# Redesigning an antibody Fv against cold shock protein CspA

The starting design is an antibody Fv that lays its first two VH loops across an aromatic face of CspA, a cold shock protein from Alphaproteobacteria. The structures here come from computation, and so does every effect on binding; none has been measured.

Target: MATGTVKWFNRAKGYGFIEPEDGSKDAFVHISAVQNAGMETLDEGQKIQYDLVEGANGKSSAENIVDQGSGGDAPVAAPTEAPADDAGDGDDAVDAEEE

Starting design: VH: QVQLVQSGAEVKKPGSSVKVSCKASGYIDDDFEVHWVRQAPGQGLEWIGYILIAMEIKEYNQKFKDKATITADESTNTAYMELSSLRSEDTAVYYCARAGGTLTYWGQGTLVTVSS VL: DIQMTQSPSTLSASVGDRVTITCSASSSIEGLHWYQQKPGKAPKLLIYTKNPSQSGVPARFSGSGSGTEFTLTISSLQPDDFATYYCHQDDSMPETFGQGTKVEVK

Computed backbone of the complex, before any changes:
């Protein structure tokens, strides 16, 4: 698992890039990996964990994305019963086919 | 800091072709997209298409799909745009621009003049 | 294609004026960018999407708007600001520009 910050993400292009925390080369991320993580998009500056996975073409991409900023399961306080109070289930994931 | 340097101005006859180059210098990461934008004399900006060099992803404005061919050489950080079957209406300044989110760095422009 | 329509096409103004340029999109878009271009020069990025904080861009430039209506404001026009301004969207392919707004000396 690597950690990085979303450098930019463009839904119309269907990809973006992550700036790794360790200063290595920017990591490519395809929208399918974002959707597989239950998100509709990534926001510039968003902190995430991910795996670099080499595809069949020899190019690496980010997979198994975990949002580190919001949407985590950590409680705000140490309550006796602490359901994760995250009402921000992904935005509408349906992308309009308008161009 | 990134600089984009384009090839020089060209004067071409109708029916010929031209290949414009755009070389990047400075620190280049894998999010290096090169976009091509044209500006006819006295006119506005018109987006032609782009290439993401590291992943070899490209898209064209449909208006230009039969006019322009965008390629790149990753080893030299150089993008190219070839314009075919030139006509007088293709006379314009052609810019390359680097995106890392949007069009942040621009080349100096290449004037292509098509006249008989 | 999303058409971007700027208003006005030409604007005459004096140093110190508050200048407002609008950009209308034919369909809703999330973000819009603004560029400045001077004669014989390449465009220069002023406003990156909804974030007005840009390195090297004077604070007098600000962007606002959402949906289909966007505005570039120059709070107090300076001599260096006489130029042509373009809006640009990259939220839908093909990317498109407005037709431009020329800001001229009154």
């Amino acid at each position: 698992m690597a950690t990085g910050t979303v450098k930019w993400f463009n839904r119309a292009k269907g990809y973006g890039f992550i700036e790794p925390e360790d200063g290595s080369k920017d990591a490519f991320v395809h929208i399918s990996a974002v959707q597989n993580a239950g998100m509709e998009t990534l926001d510039e500056g968003q902190k995430i964990q991910y795996d670099l996975v080499e595809g069949a073409n020899g190019k690496s991409s980010a997979e198994n994305i975990v949002d580190q900023g919001s949407g985590g399961d950590a409680p705000v306080a140490a309550p006796t019963e602490a359901p994760a109070d995250d009402a921000g289930d992904g935005d509408d994931a349906v992308d309009a086919e308008e161009e | 800091q990134v600089q984009l340097v384009q090839s020089g101005a060209e004067v071409k006859k109708p029916g010929s072709s031209v290949k414009v180059s755009c070389k990047a210098s400075g620190y280049i990461d894998d999010d290096f997209e090169v976009h091509w934008v044209r500006q006819a004399p006295g006119q506005g900006l018109e987006w032609i298409g782009y290439i993401l060099i590291a992943m070899e992803i490209k898209e064209y404005n449909q208006k230009f799909k039969d006019k322009a061919t965008i390629t790149a050489d990753e080893s030299t950080n150089t993008a190219y745009m070839e314009l075919s079957s030139l006509r007088s209406e293709d006379t314009a300044v052609y810019y390359c621009a680097r995106a890392g989110g949007t069009l942040t760095y621009w080349g100096q422009g290449t004037l292509v003049t098509v006249s008989s | 294609d999303i058409q971007m329509t700027q208003s006005p096409s030409t604007l005459s103004a004096s140093v110190g004026d508050r200048v407002t340029i609008t950009c209308s999109a034919s369909s809703s878009i999330e973000g819009l960018h603004w560029y400045q271009q001077k004669p014989g020069k390449a465009p220069k990025l002023l406003i990156y999407t909804k974030n007005p904080s840009q390195s090297g861009v004077p604070a007098r430039f600000s962007g606002s708007g959402s949906g289909t209506e966007f505005t570039l404001t120059i709070s107090s026009l300076q001599p260096d600001d006489f130029a042509t301004y373009y809006c640009h969207q990259d939220d839908s392919m093909p990317e498109t520009f407005g037709q431009g707004t020329k800001v001229e000396v009154k």

Numbering is sequential along each chain. Binder residues are marked VH or VL, and unmarked residues belong to CspA.

The target's strands present Trp8, Tyr15, Phe17 and Phe28, bordered by Lys7, Lys13, Lys25 and Lys59. CDR-H2 covers much of the aromatic patch, acidic CDR-H1 pairs with nearby lysines, and VL reaches Asn10, Lys13 and Glu44. Each round changes the reference, the best design so far, and is compared with it.

## Round 1: VH Tyr50Asp and Gly101Asp

VH Tyr50, in CDR-H2, rests against Lys13 and Tyr15 and hydrogen-bonds to the latter, while VH Gly101, in CDR-H3, grazes Trp8. With aspartate at both, the modelled interaction gets weaker. VH Asp50 forms a salt bridge with Lys13 but leaves Tyr15, and VH Asp101 finds no partner. The new charge pair may not repay the lost ring contact.

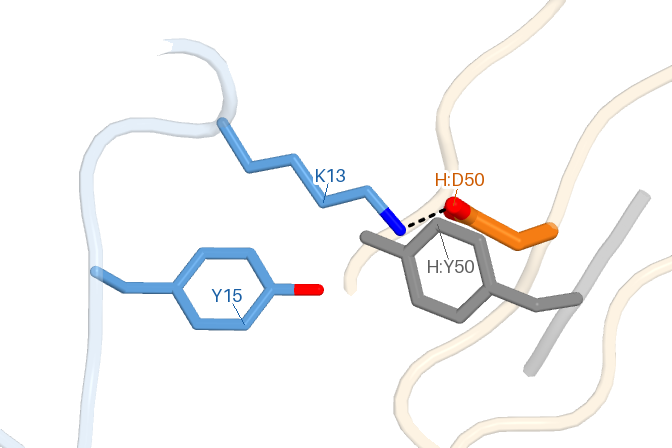
VH Tyr50Asp beside Lys13 and Tyr15, with the old side chain gray, the new one orange and target residues blue. These views use one predicted model apiece and draw its polar contacts as dashes; only those that persist from model to model count as bonds in the text.

## Round 2: VH Asp31Tyr, Glu33Leu and Gly100Leu; VL Glu30Trp

VH Asp31 bridges to Lys7, hydrogen-bonds to Trp8 and touches Phe17; VH Glu33 engages Trp8, Lys13 and Tyr15. VH Gly100 skims Trp8, and VL Glu30 is free. Predicted affinity is about the same. The Fv docks differently, with VH Tyr31 against Trp8, Phe17 and Asp26 and VH Leu33 against Trp8, so packing may compensate for the lost salt bridges.

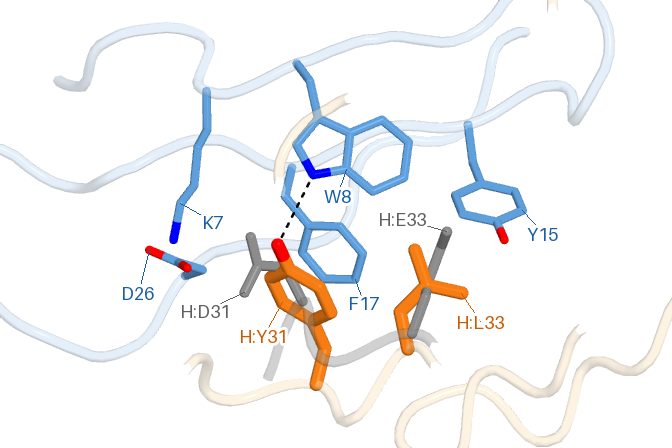
VH Asp31Tyr and Glu33Leu near Lys7, Trp8, Tyr15, Phe17 and Asp26, with the old binder laid onto the new pose.

## Round 3: VL Ser27Gly and Tyr48Ile

VL Ser27 has no steady partner, whereas the framework residue VL Tyr48 hydrogen-bonds to Glu44. The changes leave predicted binding essentially level. Neither replacement holds the target and the Fv sits differently, which suggests that this hydrogen bond is dispensable.

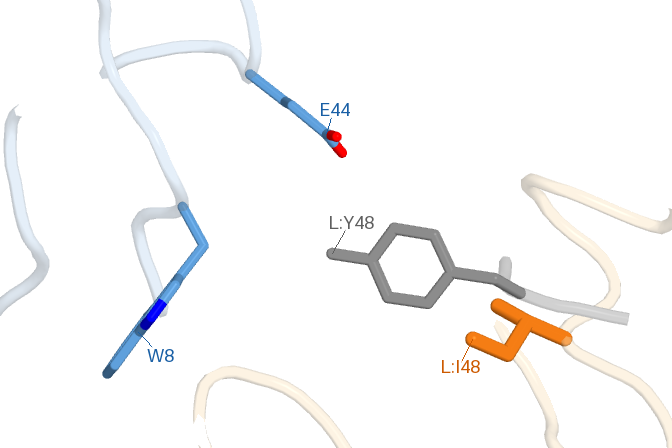
VL Tyr48Ile with Trp8 and Glu44.

## Round 4: VH Asp29Arg and Gly100Met; VL Ser27Tyr and Met93Lys

VH Asp29 lies against Lys25 and hydrogen-bonds to the Asp26 backbone, and VL Met93 leans on Lys13. VH Gly100 and VL Ser27 contribute little or no contact. This variant is a far poorer predicted binder. VH Arg29 pairs with Asp26 but approaches Lys7, and VL Lys93 only brushes Lys13. Positive charge beside the target's lysines is a plausible cause.

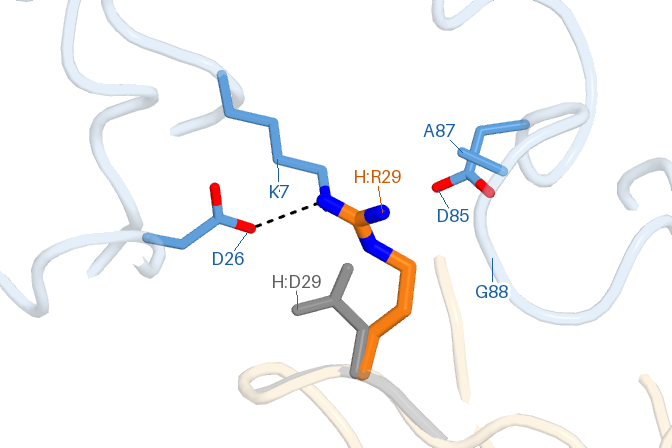
VH Asp29Arg with Lys7, Asp26, Asp85, Ala87 and Gly88, the old binder superposed on the new pose.

## Round 5: VH Ile57Tyr and Gly101Ile

VH Ile57, in CDR-H2, contacts both Tyr15 and Phe28, and VH Gly101 sits just by Trp8. Enlarging both is predicted to impair binding severely. VH Tyr57 keeps only Tyr15, VH Ile101 holds nothing, and CDR-H1 loses packing with Lys7, Trp8 and Asp26. The added bulk may unseat the Fv.

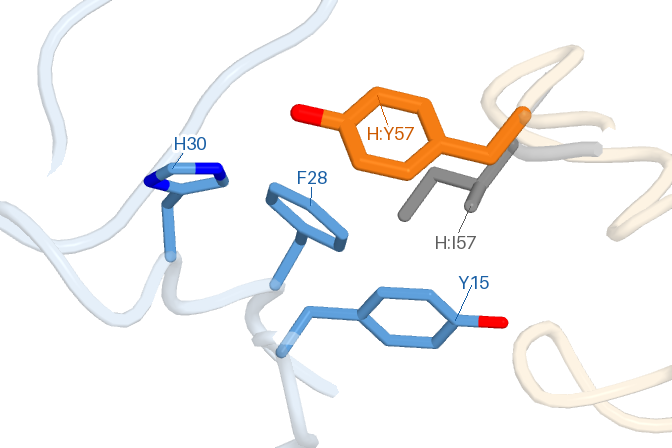
VH Ile57Tyr with Tyr15, Phe28 and His30, the old binder laid onto the new pose.

## Round 6: VH Asp30Glu; VL Ser27Asn, Glu30Asp and Ser92Leu

VH Asp30 forms a salt bridge with Lys25. Of the VL residues, only VL Ser92 reaches the target, grazing Ala12. The modelled interaction hardly changes. VH Glu30 trades the bridge for packing against Phe17, Lys25 and Asp26, apparently an even exchange, and the VL changes add no contact.

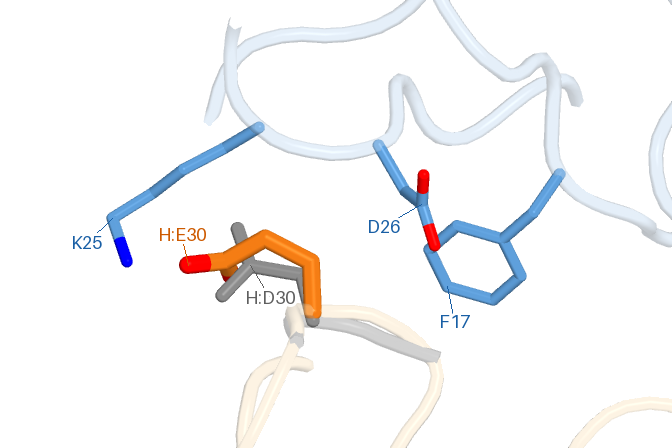
VH Asp30Glu among Phe17, Lys25 and Asp26.

## Round 7: VL Tyr48His and Asp91Glu

VL Tyr48 is the partner of Glu44, and VL Asp91 lightly touches Ala12. Predicted affinity holds steady. VL Glu91 behaves like its predecessor, while VL His48 lets go of Glu44, a second sign that this contact matters little.

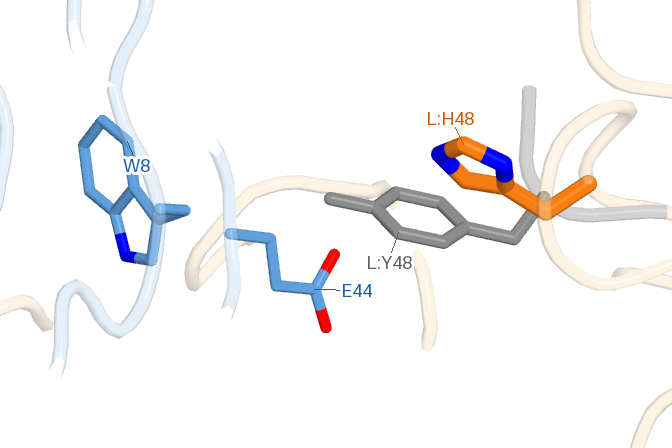
VL Tyr48His shown with Trp8 and Glu44.

## Round 8: VH Met55Tyr and Thr102Val; VL Asn51Arg and Met93Phe

VH Met55 lies against Phe28 and Lys59, and VL Met93 against Lys13. VH Thr102 and VL Asn51 have no steady contacts. The result is a better predicted binder, and all four changes enter the reference.

VH Tyr55 keeps the old partners, adds Phe17 and hydrogen-bonds to the Ser60 backbone. Tyrosine suits such a site, offering a ring to the aromatics and a hydroxyl to the main chain. VL Arg51 bridges to Glu44 and touches Val94, which VH Val102 also grazes, and VL Phe93 covers Ala12 and Lys13. A small shift pairs framework VH Glu74 with Lys59. No single change can be given the credit.

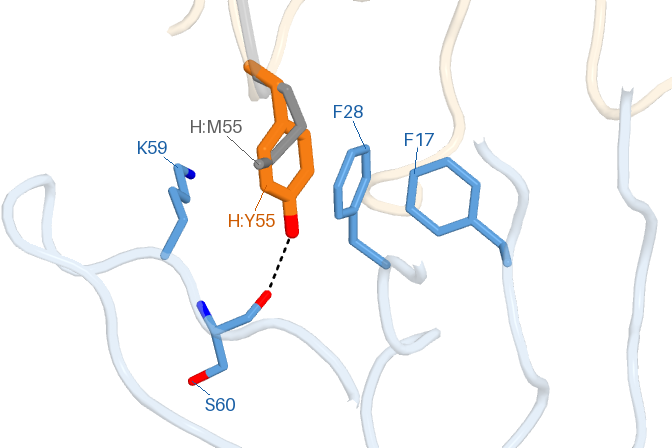
VH Met55Tyr with Phe17, Phe28, Lys59 and Ser60, the old binder superposed on the new pose.

## Round 9: VH Glu33Lys, Tyr55Phe and Ile57Val; VL Asp91Leu

VH Glu33 bridges to Lys13, VH Tyr55 and VH Ile57 cover the aromatic patch, and VL Asp91 skims Ala12. Predicted affinity is much lower. The complex cannot be placed reliably, so there are no new contacts to read. Chemically, charge reversal beside Lys13 is suspect, as is losing the VH Tyr55 hydroxyl.

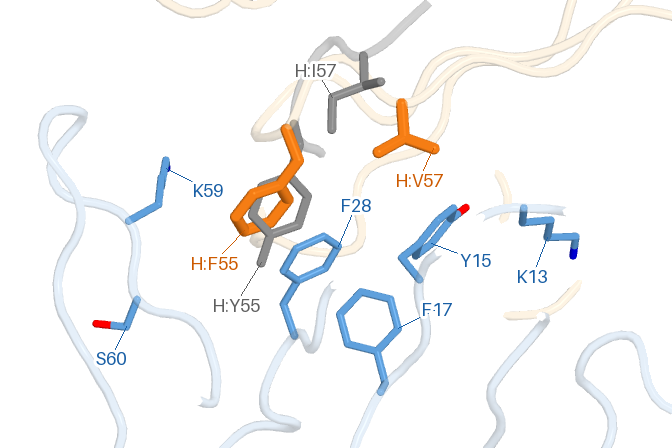
VH Tyr55Phe and Ile57Val with Lys13, Tyr15, Phe17, Phe28, Lys59 and Ser60.

## Round 10: VH Gly101Pro; VL Ser55Lys

VH Gly101 only grazes Trp8, and VL Ser55, in CDR-L2, is unengaged. The pair has no clear effect on predicted binding. VH Pro101 settles against Trp8, but VH Glu33 comes off that ring and VH Asp29 loses its hydrogen bond, perhaps cancelling the gain. VL Lys55 just reaches Glu97 in the acidic tail.

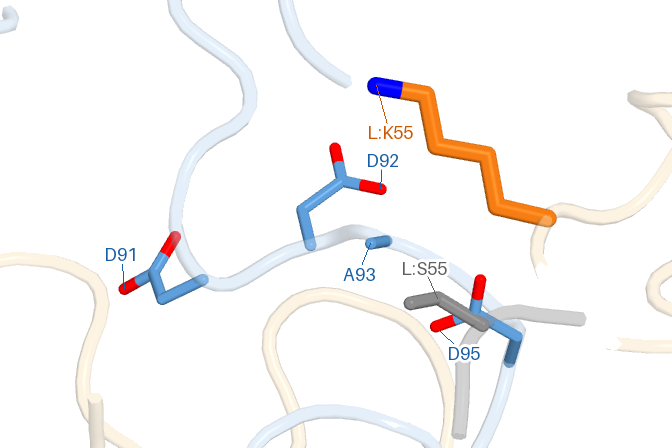
VL Ser55Lys with Asp91, Asp92, Ala93 and Asp95.

## Round 11: VH Asp30Ala and Ala54Gly

VH Asp30 pairs with Lys25, and VH Ala54 makes slight contact with Lys59. Trimming both leaves the modelled interaction about as strong. VH Ala30 tucks against Phe17 and Asp26, and the VH Ile28 backbone hydrogen-bonds to Lys25, possibly making up for the salt bridge. VH Gly54 still grazes Lys59, while VL Phe93 slips off Ala12.

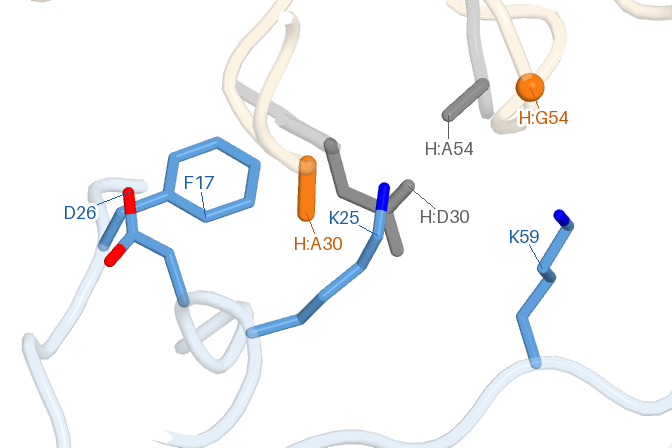
VH Asp30Ala and Ala54Gly with Phe17, Lys25, Asp26 and Lys59.

## Round 12: VH Leu52Asn; VL Pro52Leu

VH Leu52 sits among Tyr15, Phe17 and Phe28, while VL Pro52 skims Asp92. These changes are predicted to impair binding. VH Asn52 only brushes Tyr15 and Phe17, VH Tyr50 loses its packing with Tyr15, and VL Leu52 is free. A small polar amide is probably a poor substitute for leucine amid three rings.

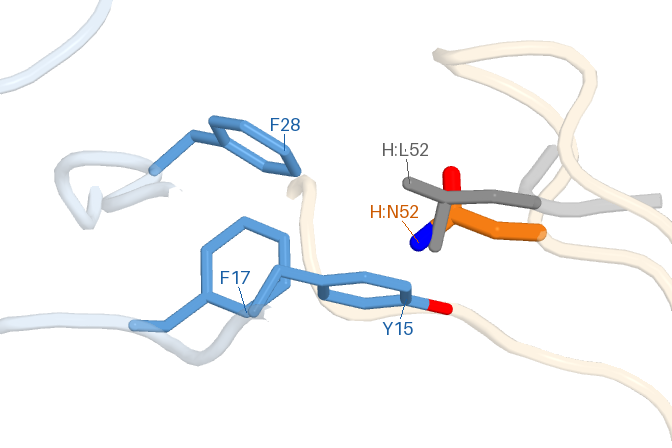
VH Leu52Asn with Tyr15, Phe17 and Phe28.

## Round 13: VH Asp31Lys; VL Gln54Asn

VH Asp31 holds Lys7 and Trp8 despite lying near the like-charged Asp26; VL Gln54 has no partner. The modelled interaction gets weaker. VH Lys31 bridges to Asp26, but it faces Lys7 and gives up Trp8, while VH Asp29 loses its grip on Asp26. With VL Asn54 still unengaged, the charge reversal is the likelier cause.

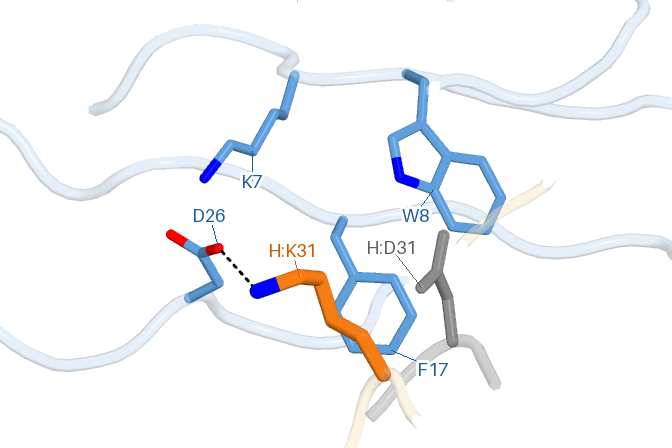
VH Asp31Lys among Lys7, Trp8, Phe17 and Asp26.

## Round 14: VH Asp30Ala and Leu103Ile

VH Asp30 is paired with Lys25, and VH Leu103, in CDR-H3, makes no steady contact. Predicted affinity is higher, and the reference takes both changes. VH Ala30 again meets Phe17 and Asp26, with the VH Ile28 backbone bonded to Lys25, and VH Ile103 stays off the target. Removing an acid near Asp26 may help, yet the same alanine brought no gain in round 11. The accompanying change seems to matter, though the contacts do not show how.

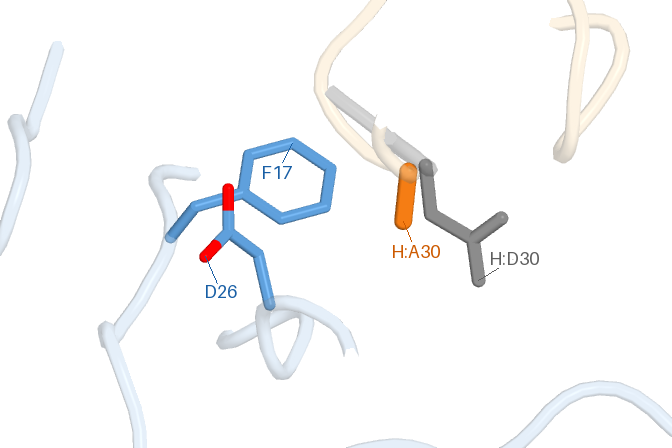
VH Asp30Ala with Phe17 and Asp26, the old binder laid onto the new pose.

## Round 15: VH Phe32Tyr; VL Phe93Leu

VH Phe32 has no steady contact, and VL Phe93 leans on Lys13. This is an equally good predicted binder, or nearly so. In a different docking arrangement, VH Tyr32 remains free and VL Leu93 covers Ala12 and Lys13. A nonpolar side chain seems sufficient there, with or without a ring.

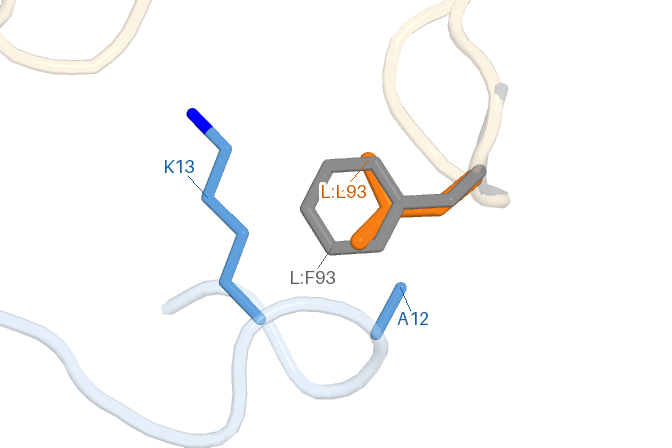
VL Phe93Leu with Ala12 and Lys13, the old binder superposed on the new pose.

## Round 16: VH Ala30Asp, Asp31Trp and Tyr55Ile; VL Pro94Val

VH Ala30 touches Phe17 and Asp26, VH Asp31 holds Lys7 and Trp8, and VH Tyr55 spans Phe17, Phe28, Lys59 and Ser60. VL Pro94 is free. Predicted affinity falls sharply. VH Asp30 regains Lys25, but VH Trp31 abandons Lys7 and Trp8 and extends toward Phe28 and Lys59, while VH Ile55 keeps only Phe28. Disturbing two well-connected positions together probably accounts for much of the loss.

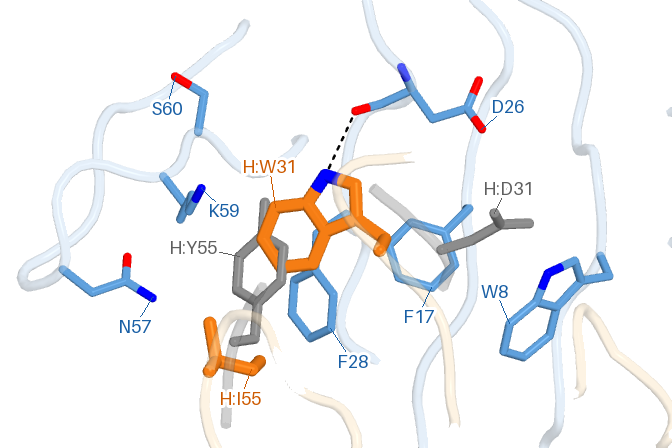
VH Asp31Trp and Tyr55Ile with Trp8, Phe17, Asp26, Phe28, Asn57, Lys59 and Ser60.

## Round 17: VH Ile28Val, Asp31Phe and Tyr55Asp; VL Asp90Gly

VH Ile28 and VL Asp90 make backbone hydrogen bonds to Lys25 and Asn10, respectively, while VH Asp31 and VH Tyr55 flank Phe17. The modelled interaction gets far weaker. The Fv docks differently: VH Val28 disengages, VH Phe31 moves toward Phe28 and Lys59, and VH Asp55 makes only glancing contacts, as might be expected of a short acid on an aromatic surface. VL Gly90 keeps its bond, which needs no side chain.

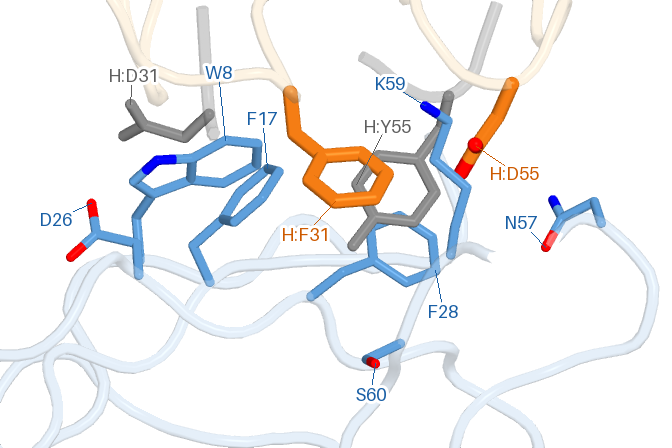
VH Asp31Phe and Tyr55Asp with Trp8, Phe17, Asp26, Phe28, Asn57, Lys59 and Ser60.

## Round 18: VH Asp29Trp, Ala30Phe and Gly100Ile; VL Ser92Met

VH Asp29 and VH Ala30 fit against Asp26, with the alanine also on Phe17. VH Gly100 skims Trp8, and VL Ser92 skims Ala12. The variant is a much poorer predicted binder. VH Trp29 merely grazes Lys7, VH Phe30 moves to Lys25, and VH Ile28 loses its backbone bond; the other changes add little. This stretch of CDR-H1 may lie too close to the target to accept large rings.

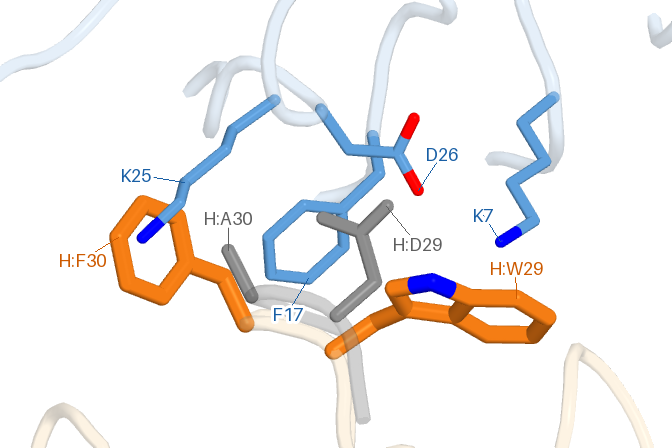
VH Asp29Trp and Ala30Phe with Lys7, Phe17, Lys25 and Asp26.

## What CspA wants from a binder

The best design comes from round 14 and carries VH Asp30Ala, Met55Tyr, Thr102Val and Leu103Ile, with VL Asn51Arg and Met93Phe. Its predicted affinity is far higher than that of the start, and its interface is modelled with confidence.

Final design: VH: QVQLVQSGAEVKKPGSSVKVSCKASGYIDADFEVHWVRQAPGQGLEWIGYILIAYEIKEYNQKFKDKATITADESTNTAYMELSSLRSEDTAVYYCARAGGVITYWGQGTLVTVSS VL: DIQMTQSPSTLSASVGDRVTITCSASSSIEGLHWYQQKPGKAPKLLIYTKRPSQSGVPARFSGSGSGTEFTLTISSLQPDDFATYYCHQDDSFPETFGQGTKVEVK

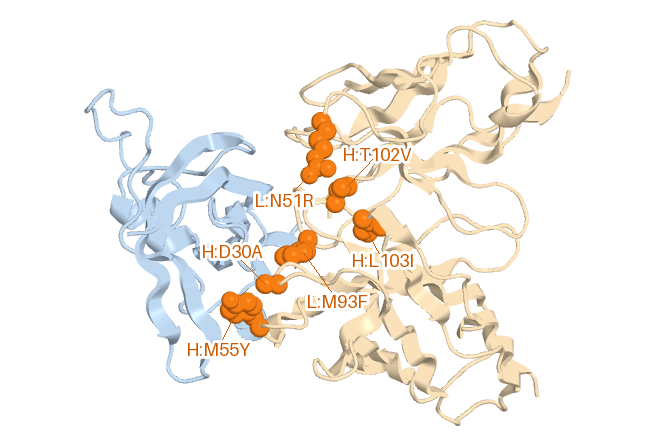
The whole final complex, with CspA pale blue, the binder pale orange and side chains that differ from the start as orange spheres.

Because changes came in groups, the preferences at single positions are inferences. The predictions favor hydrophobic cover for Tyr15, Phe17 and Phe28, supplied by VH Leu52 and VH Ile57, together with VH Tyr50 and VH Tyr55, which also make hydrogen bonds. In CDR-H1 they favor VH Asp29 against the Asp26 backbone, a small VH Ala30, and VH Asp31 and VH Glu33 facing Lys7 and Lys13. That last pair can give way to tyrosine and leucine in another pose, without gain.

At the edge, the favored design sets VL Arg51 against Glu44 and a nonpolar side chain at VL 93 against Lys13, while VL 48 tolerates change. The predictions argue against positive charge at VH 29, 31 or 33, large rings at VH 29 and 30, extra bulk at VH 57, and short polar side chains at VH 50, 52 or 55, where the binder covers the aromatic patch.